Scientist: The target is an HTH HARE-type domain-containing protein from Alphaproteobacteria.

Target sequence: MLRREERDRFEAATGFGGASGMKPAGEFHASVDYQSVRCHGREFRLGPIQAQVVRILHAAAKQGDPWQSGKAVLSQAGSRSLKMADVFKSKKDWPLLIESNGRGAYRLAGL

Starting nanobody, numbered sequentially: DVQLVESGGGLVQPGGSLRLSCAASESILSLGSLAWYRQGPGEQRELVAVINNDGYTVYADSVKGRFTISRDNAKNMVYLLMSNLRPEDTAVYYCNRLSREPWGQGTQVTVSS

A model of the two together, with the target as the first chain:
């Protein structure tokens, strides 16, 4: 259960909260190194490769080009795997963090 | 301007089953992740289940093992199969793109003996 001040920040970062008039800024919050990420009411502790993937997707979203090639992002992050699900399999709730377009492109959920 | 229309709600006894349907106005392959939410009386809306375009799913702890989200890309449909229903599952259920306005009208599920 969120306290009042955490609720205000949460409402700014997520689409979750139920109240009309809320305008969350993409339902996403990350630490500076992207190893601690909160999204859709779930907190993720990310390994180095996973954090780099999220950093790359976040930067793309901020530039107005949120859908990115999964193979390109994974390669840029230093992943040996070119499958997003393989990289994030240790985080069972990862579909709350990263969306697929079904054709090999990915974006941060809610951005 | 994507429209998602919920249906299939109703009155059911505890322990019963119900399947909710969500019809999309355009191809669900282009929408990304799709989700069911619910809002009980006097409560805030909560996430129930998510399915992404690749078929991976997430469930709220309160429904895990009892509810199944699925998608039919050819029919532009998302479903929520609810089993072993409890009175606390009573809510208006909404289908939505993850974290996106606007919300539909929802479909009422009432679990009562």

Colleague: All structures and outcomes here come from computation, not from experiment.

Scientist: The binder's Ser33 packs against target Glu99, with a backbone hydrogen bond, and its Asn53 touches target Ser100, Asn101 and Gly102. What is the expected outcome of S33N with N53H?

Colleague: Probably unchanged binding, so the starting design stays. Asn33 adds hydrogen bonds to the backbone of target Pro95 and Ile98, while His53 loses Asn53's bonds and touches only Gly102. Gain and loss may cancel.

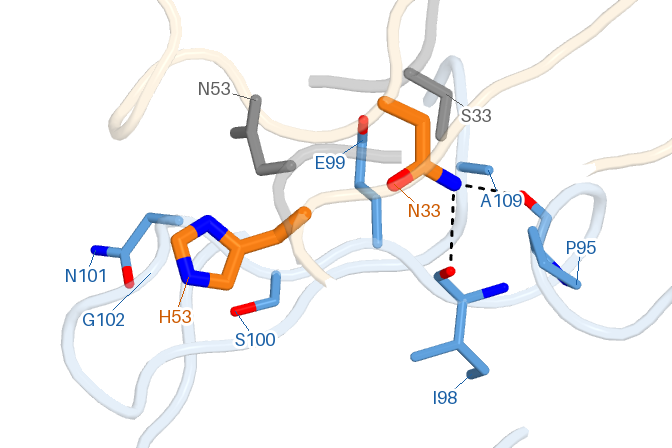
S33N and N53H near target Pro95 and Ile98 through Gly102, with old side chains gray, new ones orange and target residues blue. Dashes in these pictures mark polar contacts in a single prediction; some don't hold up in repeat predictions, and the text doesn't count them.

Scientist: Binder Asn53 bonds to the backbone of target Ser100 and Asn101, and binder Leu98 rests on target Ala109. What's the verdict on N53E with L98V?

Colleague: Unfavorable: much weaker predicted binding. No reliable pose emerges, so neither change can be singled out.

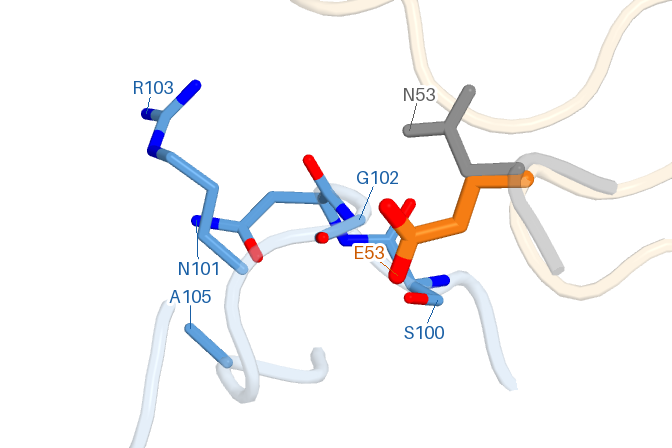
N53E, laid onto the earlier pose, near target Ser100 through Arg103.

Scientist: Ser99, in the binder's CDR3, only grazes target Glu27 and His40. How does S99H alter the interaction?

Colleague: It leaves the predicted strength essentially unaltered. His99 packs against and hydrogen-bonds to target His40, but the pose moves and the new contact brings no net benefit.

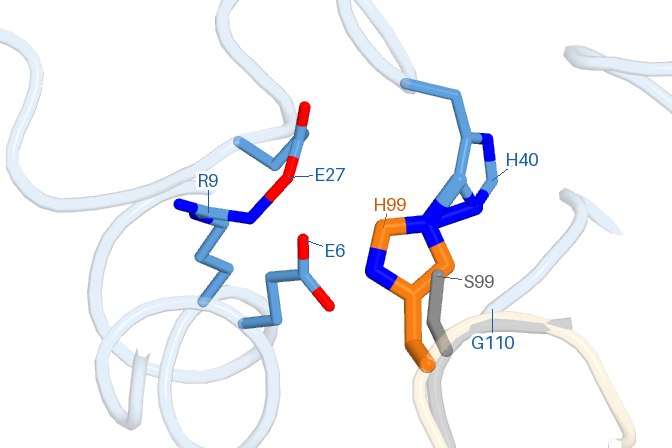
S99H, with the old binder laid onto the new pose, near target Glu27 and His40.

Scientist: Back to binder Ser33, which lies against target Glu99. Is the binder improved by S33N alone?

Colleague: It appears so in the prediction, and this becomes the working design. Asn33 keeps the Glu99 contacts and bonds to the backbone of target Pro95 and Ile98, which its longer amide side chain probably reaches better than serine. As the pose adjusts, binder Asn52 settles on Pro95, though Asn53 and Asp54 each lose a hydrogen bond. In hindsight, N53H seems to offset this gain.

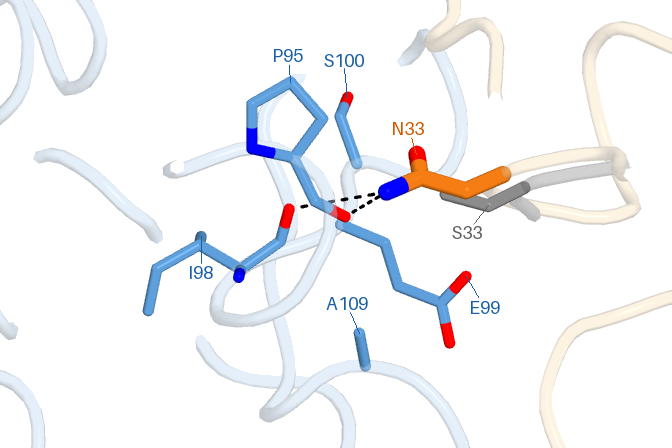
S33N near target Pro95, Ile98 and Glu99.

Scientist: With binder Asn33 making those backbone bonds, what is the expected outcome of N33Y?

Colleague: Probably greatly diminished binding, with no dependable pose. A bulky ring likely cannot fit where the small amide meets the target backbone.

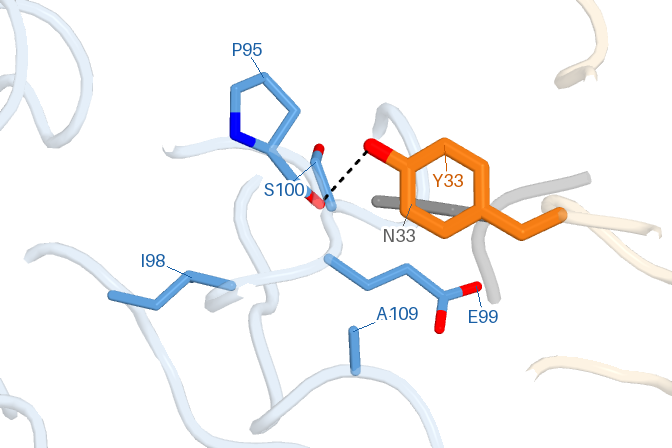
N33Y near target Pro95, Ile98 and Glu99.

Scientist: Leu29, in the binder's CDR1, skims target Ser100, Asn101 and Gly102. What's the verdict on L29F?

Colleague: Unfavorable: weaker predicted binding. Phe29 only brushes target Asn101 and Arg103. The binder shifts and gains hydrogen bonds elsewhere, but its Asn52 leaves target Pro95 and its Leu98 leaves Leu96 and Ala109. That packing may matter more.

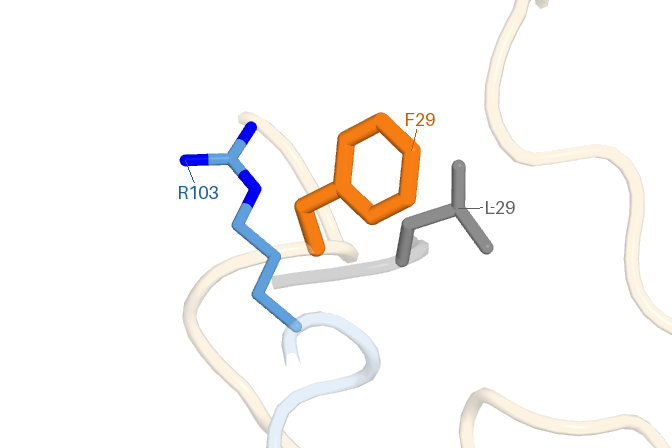
L29F near target Arg103.

Scientist: Binder Asn53 still bonds to the backbone of target Ser100. How does N53V alter the interaction?

Colleague: The modelled interaction is diminished. Valine's side chain cannot hydrogen-bond and hardly reaches target Ser100 or Gly102, and binder Asn33 loses its bond to target Ile98. A small, neutral polar residue seems better suited here.

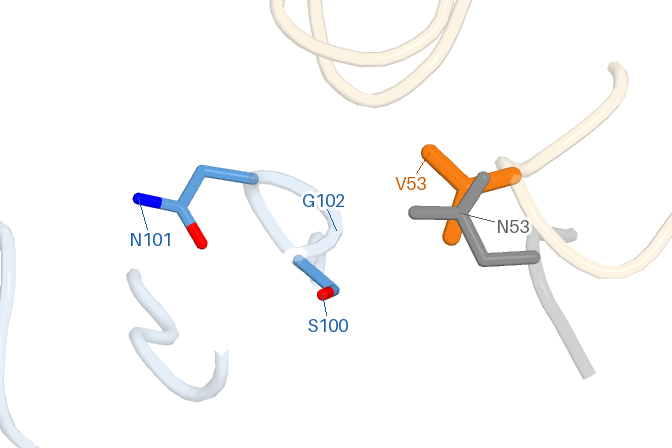
N53V near target Ser100, Asn101 and Gly102.

Scientist: Tyr56, in the binder's CDR2, packs on target Ala85 and Trp94. Is the binder improved by Y56I?

Colleague: It appears so computationally, and Y56I joins the working design. Ile56 lies against target Trp94 and Pro95. A compact hydrophobic side chain may fit this helix better, enough to outweigh the loss of Asn53's bond and some packing on target Leu96 as the pose shifts.

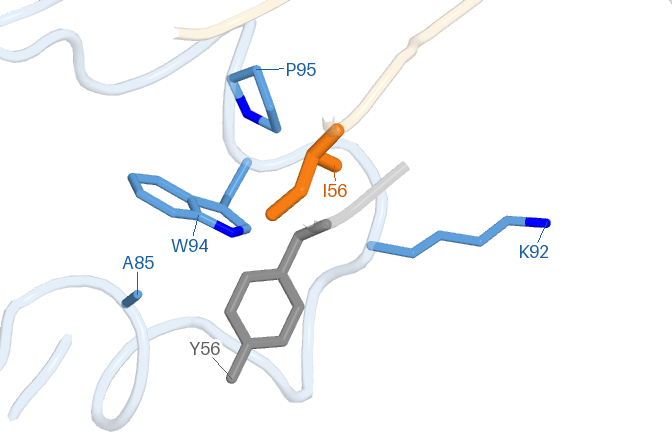
Y56I near target Ala85, Trp94 and Pro95.

Scientist: Binder Ser30 is just within reach of target Asn101 and Arg103, and binder Asn52 rests on target Pro95. What is the expected outcome of S30E with N52T?

Colleague: Probably much weaker binding. Glu30 forms a salt bridge with Arg103 and Thr52 still touches Pro95, but binder Ile56 comes off target Trp94 and Pro95. Branched threonine might disturb that packing, though this pair cannot establish it.

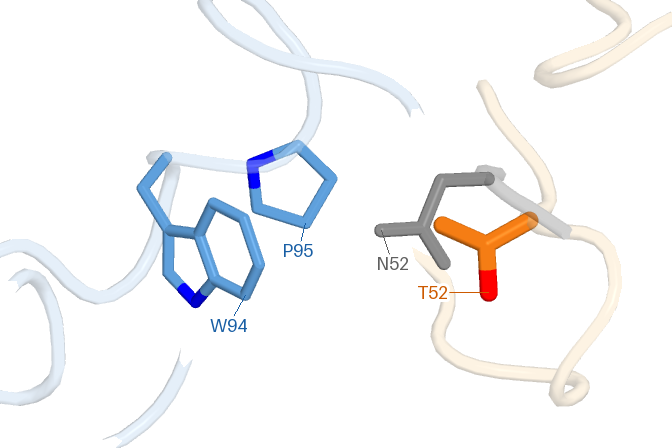
N52T near target Trp94 and Pro95.

Scientist: Binder Asp54 has no steady target contact, and binder Glu101 grazes target Phe10. What's the verdict on D54E with E101G?

Colleague: Favorable: stronger predicted binding, so both enter the working design. Neither new residue touches the target steadily, so the effect looks indirect and cannot be assigned to either. In the shifted pose, the binder's framework Tyr37 meets target Pro24 and its Leu47 meets Met22 and Lys23. Binder Arg100 also no longer sits beside the like-charged target Arg107.

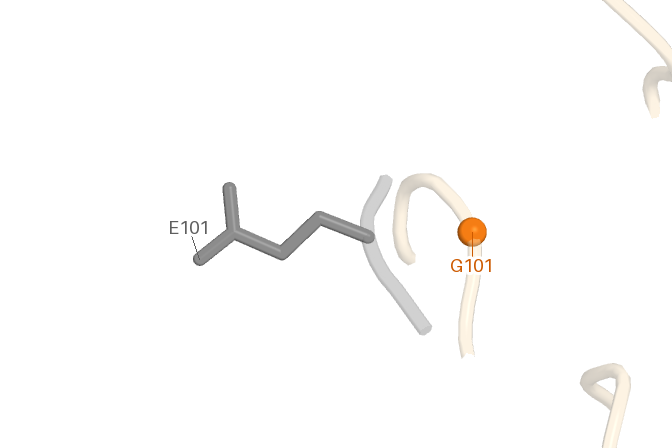
E101G, with the old binder laid onto the new pose and no target residue close enough to draw.

Scientist: Binder Val50 packs on target Leu96. How does V50H alter the interaction?

Colleague: The predicted interaction is sharply diminished, and the binder finds no convincing placement. Histidine is larger and more polar, probably a poor match for a snug contact with leucine.

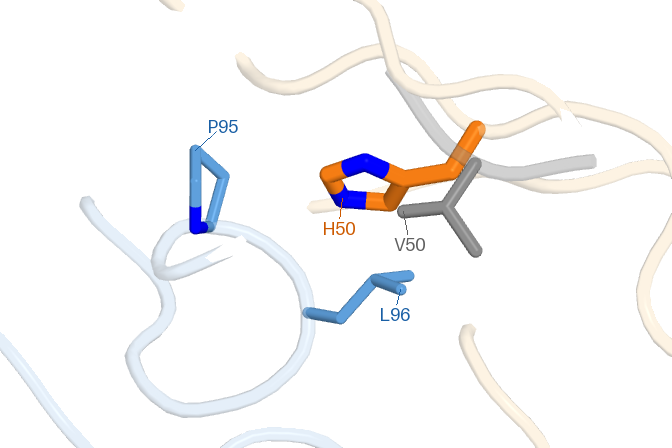
V50H near target Pro95 and Leu96.

Scientist: Binder Leu98 now touches target His40, Leu96 and Ala109. Is the binder improved by L98V alone?

Colleague: It appears not; predicted binding worsens. Val98 keeps only Ala109, and the pose shifts at the cost of several framework contacts. Valine seems too short to span all three residues.

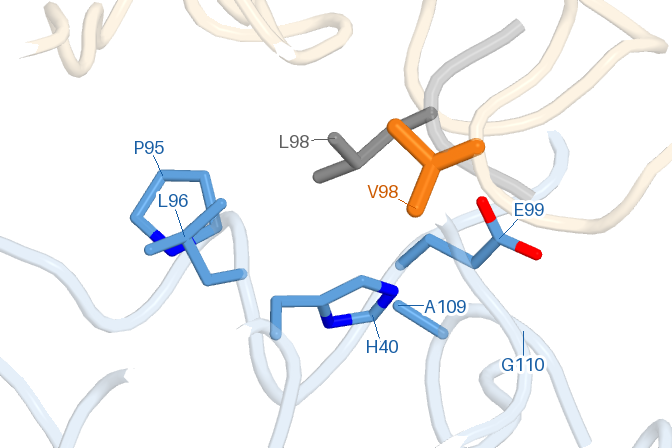
L98V near target His40, Leu96 and Ala109.

Scientist: Binder Ser30 just brushes target Asn101. What is the expected outcome of S30E alone?

Colleague: Probably unchanged binding, so Ser30 stays. Glu30 packs against target Arg103 and forms the salt bridge, but an ion pair at the edge may only repay the cost of shedding water. This points to N52T as the trouble in the earlier pair, although the working design has changed since.

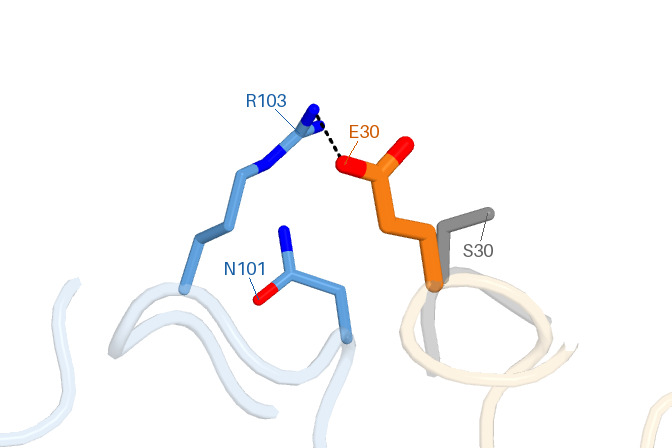
S30E near target Asn101 and Arg103.

Scientist: Returning to binder Leu98, against target His40, Leu96 and Ala109, what's the verdict on L98S?

Colleague: Unfavorable: far weaker predicted binding, without a trustworthy pose. Serine removes more hydrophobic surface than valine does and fares worse, suggesting that this spot needs filling.

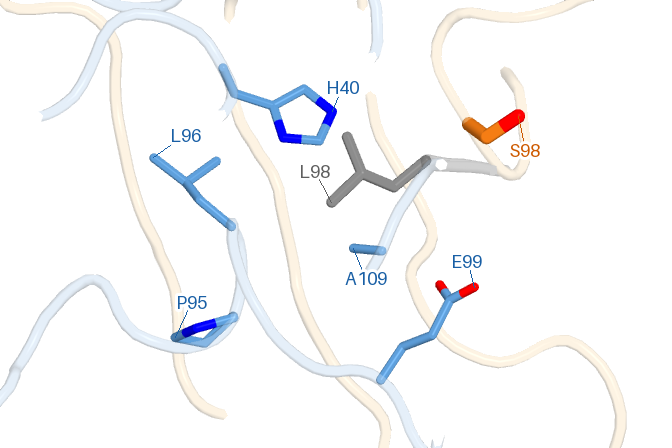
L98S, laid onto the earlier pose, near target His40, Leu96 and Ala109.

Scientist: Binder Ser99 now hydrogen-bonds to target Glu99 and the backbone of Gly110. How does S99F alter the interaction?

Colleague: It leaves predicted binding about the same, and Ser99 stays. Phe99 trades those bonds for packing on target His40 and Ala109. The pose moves, with Asn33 and Asn53 gaining contacts while the framework loses some, apparently an even exchange.

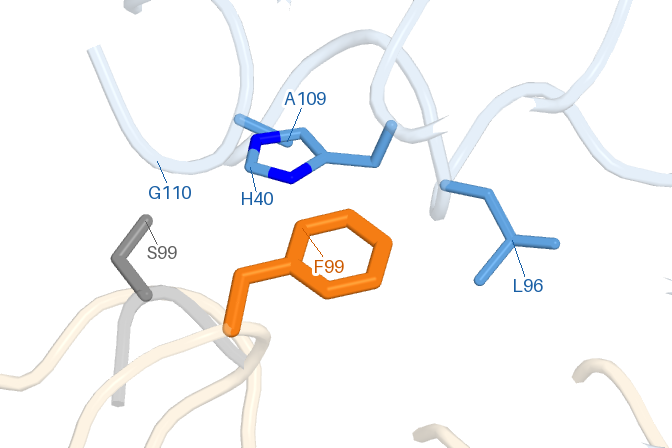
S99F, with the old binder laid onto the new pose, near target His40, Ala109 and Gly110.

Scientist: Binder Glu54 has no steady partner, and binder Arg100 lightly touches target Pro24 and Ala25. Is the binder improved by E54W with R100F?

Colleague: It appears not; predicted binding worsens greatly. Trp54 packs on target Trp94, Ser100 and Tyr106, and Phe100 on Pro24 and Ala25. Yet binder Tyr37, Leu47 and Val58 lose contacts along target Met22 to Pro24. The added bulk may displace that packing, but either change could be responsible.

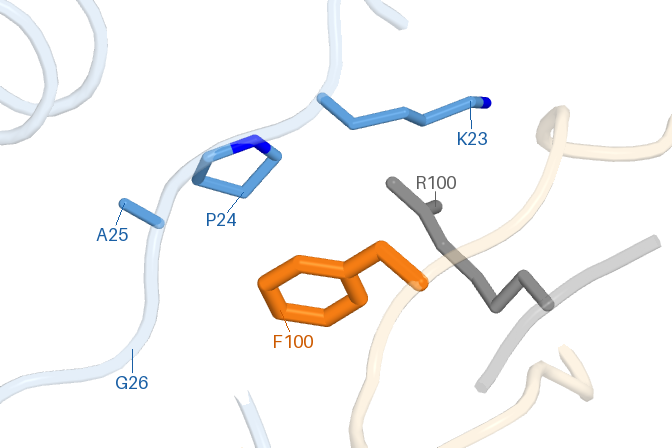
R100F near target Lys23 through Gly26.

Scientist: Binder Val50 sits on target Leu96, and the backbone of binder Tyr59 bonds to target Arg42. What is the expected outcome of V50F with Y59F?

Colleague: Probably much weaker binding, and no credible pose results. Phe59 could in principle keep a backbone bond, and histidine also fares badly at 50, so crowding by Phe50 is the likelier cause, though it isn't isolated.

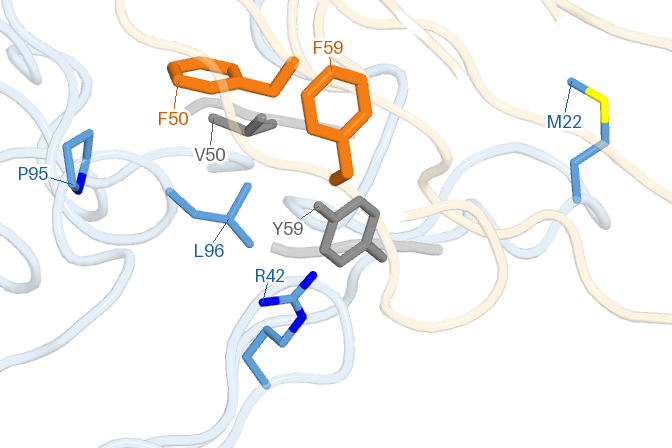
V50F and Y59F near target Met22, Arg42, Pro95 and Leu96.

Scientist: Binder Asn52 packs on target Pro95. What's the verdict on N52H?

Colleague: Unfavorable: much weaker predicted binding. His52 touches both Trp94 and Pro95 on the target, but binder Ser99 loses both hydrogen bonds and Leu47 loses target Lys23. The local contacts don't explain so large a drop. Together with the threonine variant, it suggests that asparagine's shape matters.

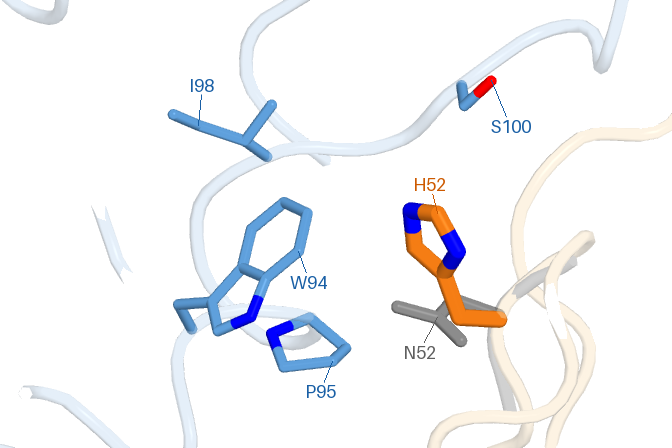
N52H near target Trp94 and Pro95.

Scientist: Given binder Ser99's bonds to target Glu99 and Gly110, how does S99D alter the interaction?

Colleague: The modelled interaction is greatly diminished. Asp99 instead touches target Ala25 and bonds to His40. The pose shifts, framework contacts go, and binder Arg100 returns beside target Arg107. Since histidine and phenylalanine are tolerated, the likely problem is negative charge near target Glu99.

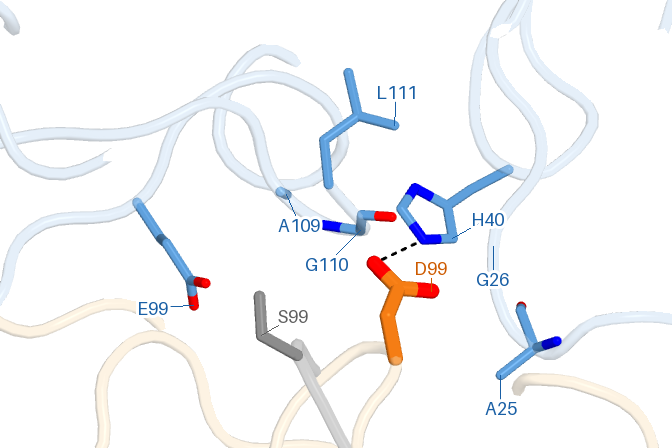
S99D near target Ala25, His40, Glu99 and Gly110.

Scientist: Which design is best overall?

Colleague: The one carrying S33N, D54E, Y56I and E101G. It has a confidently modelled interface and is predicted to bind far better than the start.

Its sequence: DVQLVESGGGLVQPGGSLRLSCAASESILSLGNLAWYRQGPGEQRELVAVINNEGITVYADSVKGRFTISRDNAKNMVYLLMSNLRPEDTAVYYCNRLSRGPWGQGTQVTVSS

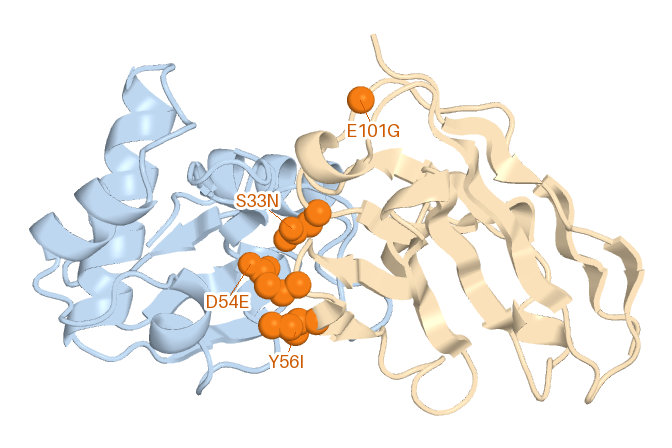
The whole final complex, with the target pale blue, the binder pale orange and side chains that differ from the start as orange spheres.

Scientist: What does this target want from a binder?

Colleague: The predictions favor close-fitting, moderately sized side chains around the target's Trp94, Pro95 and Leu96 helix. On the binder, that means hydrophobic Val50, Ile56 and Val58, with Asn52 against Pro95 and Leu98 long enough to span target His40, Leu96 and Ala109. Binder position 33 favors asparagine, which bonds to the backbone of target Pro95 and Ile98, and asparagine also fares best at 53.

Around that center, binder Tyr37 and Leu47 cover the target's Met22 to Pro24 loop, while the Tyr59 backbone and an Asp61 salt bridge hold target Arg42. Binder Ser99 bonds to target Glu99 and Gly110, though uncharged rings are tolerated there.

The predictions disfavor rings at binder positions 29, 33, 50 and 52, valine at 53, shorter side chains at 98 and negative charge at 99. Extra contacts at the edge, even a salt bridge, bring no expected gain by themselves, and they often accompany weaker predicted binding when established packing is lost.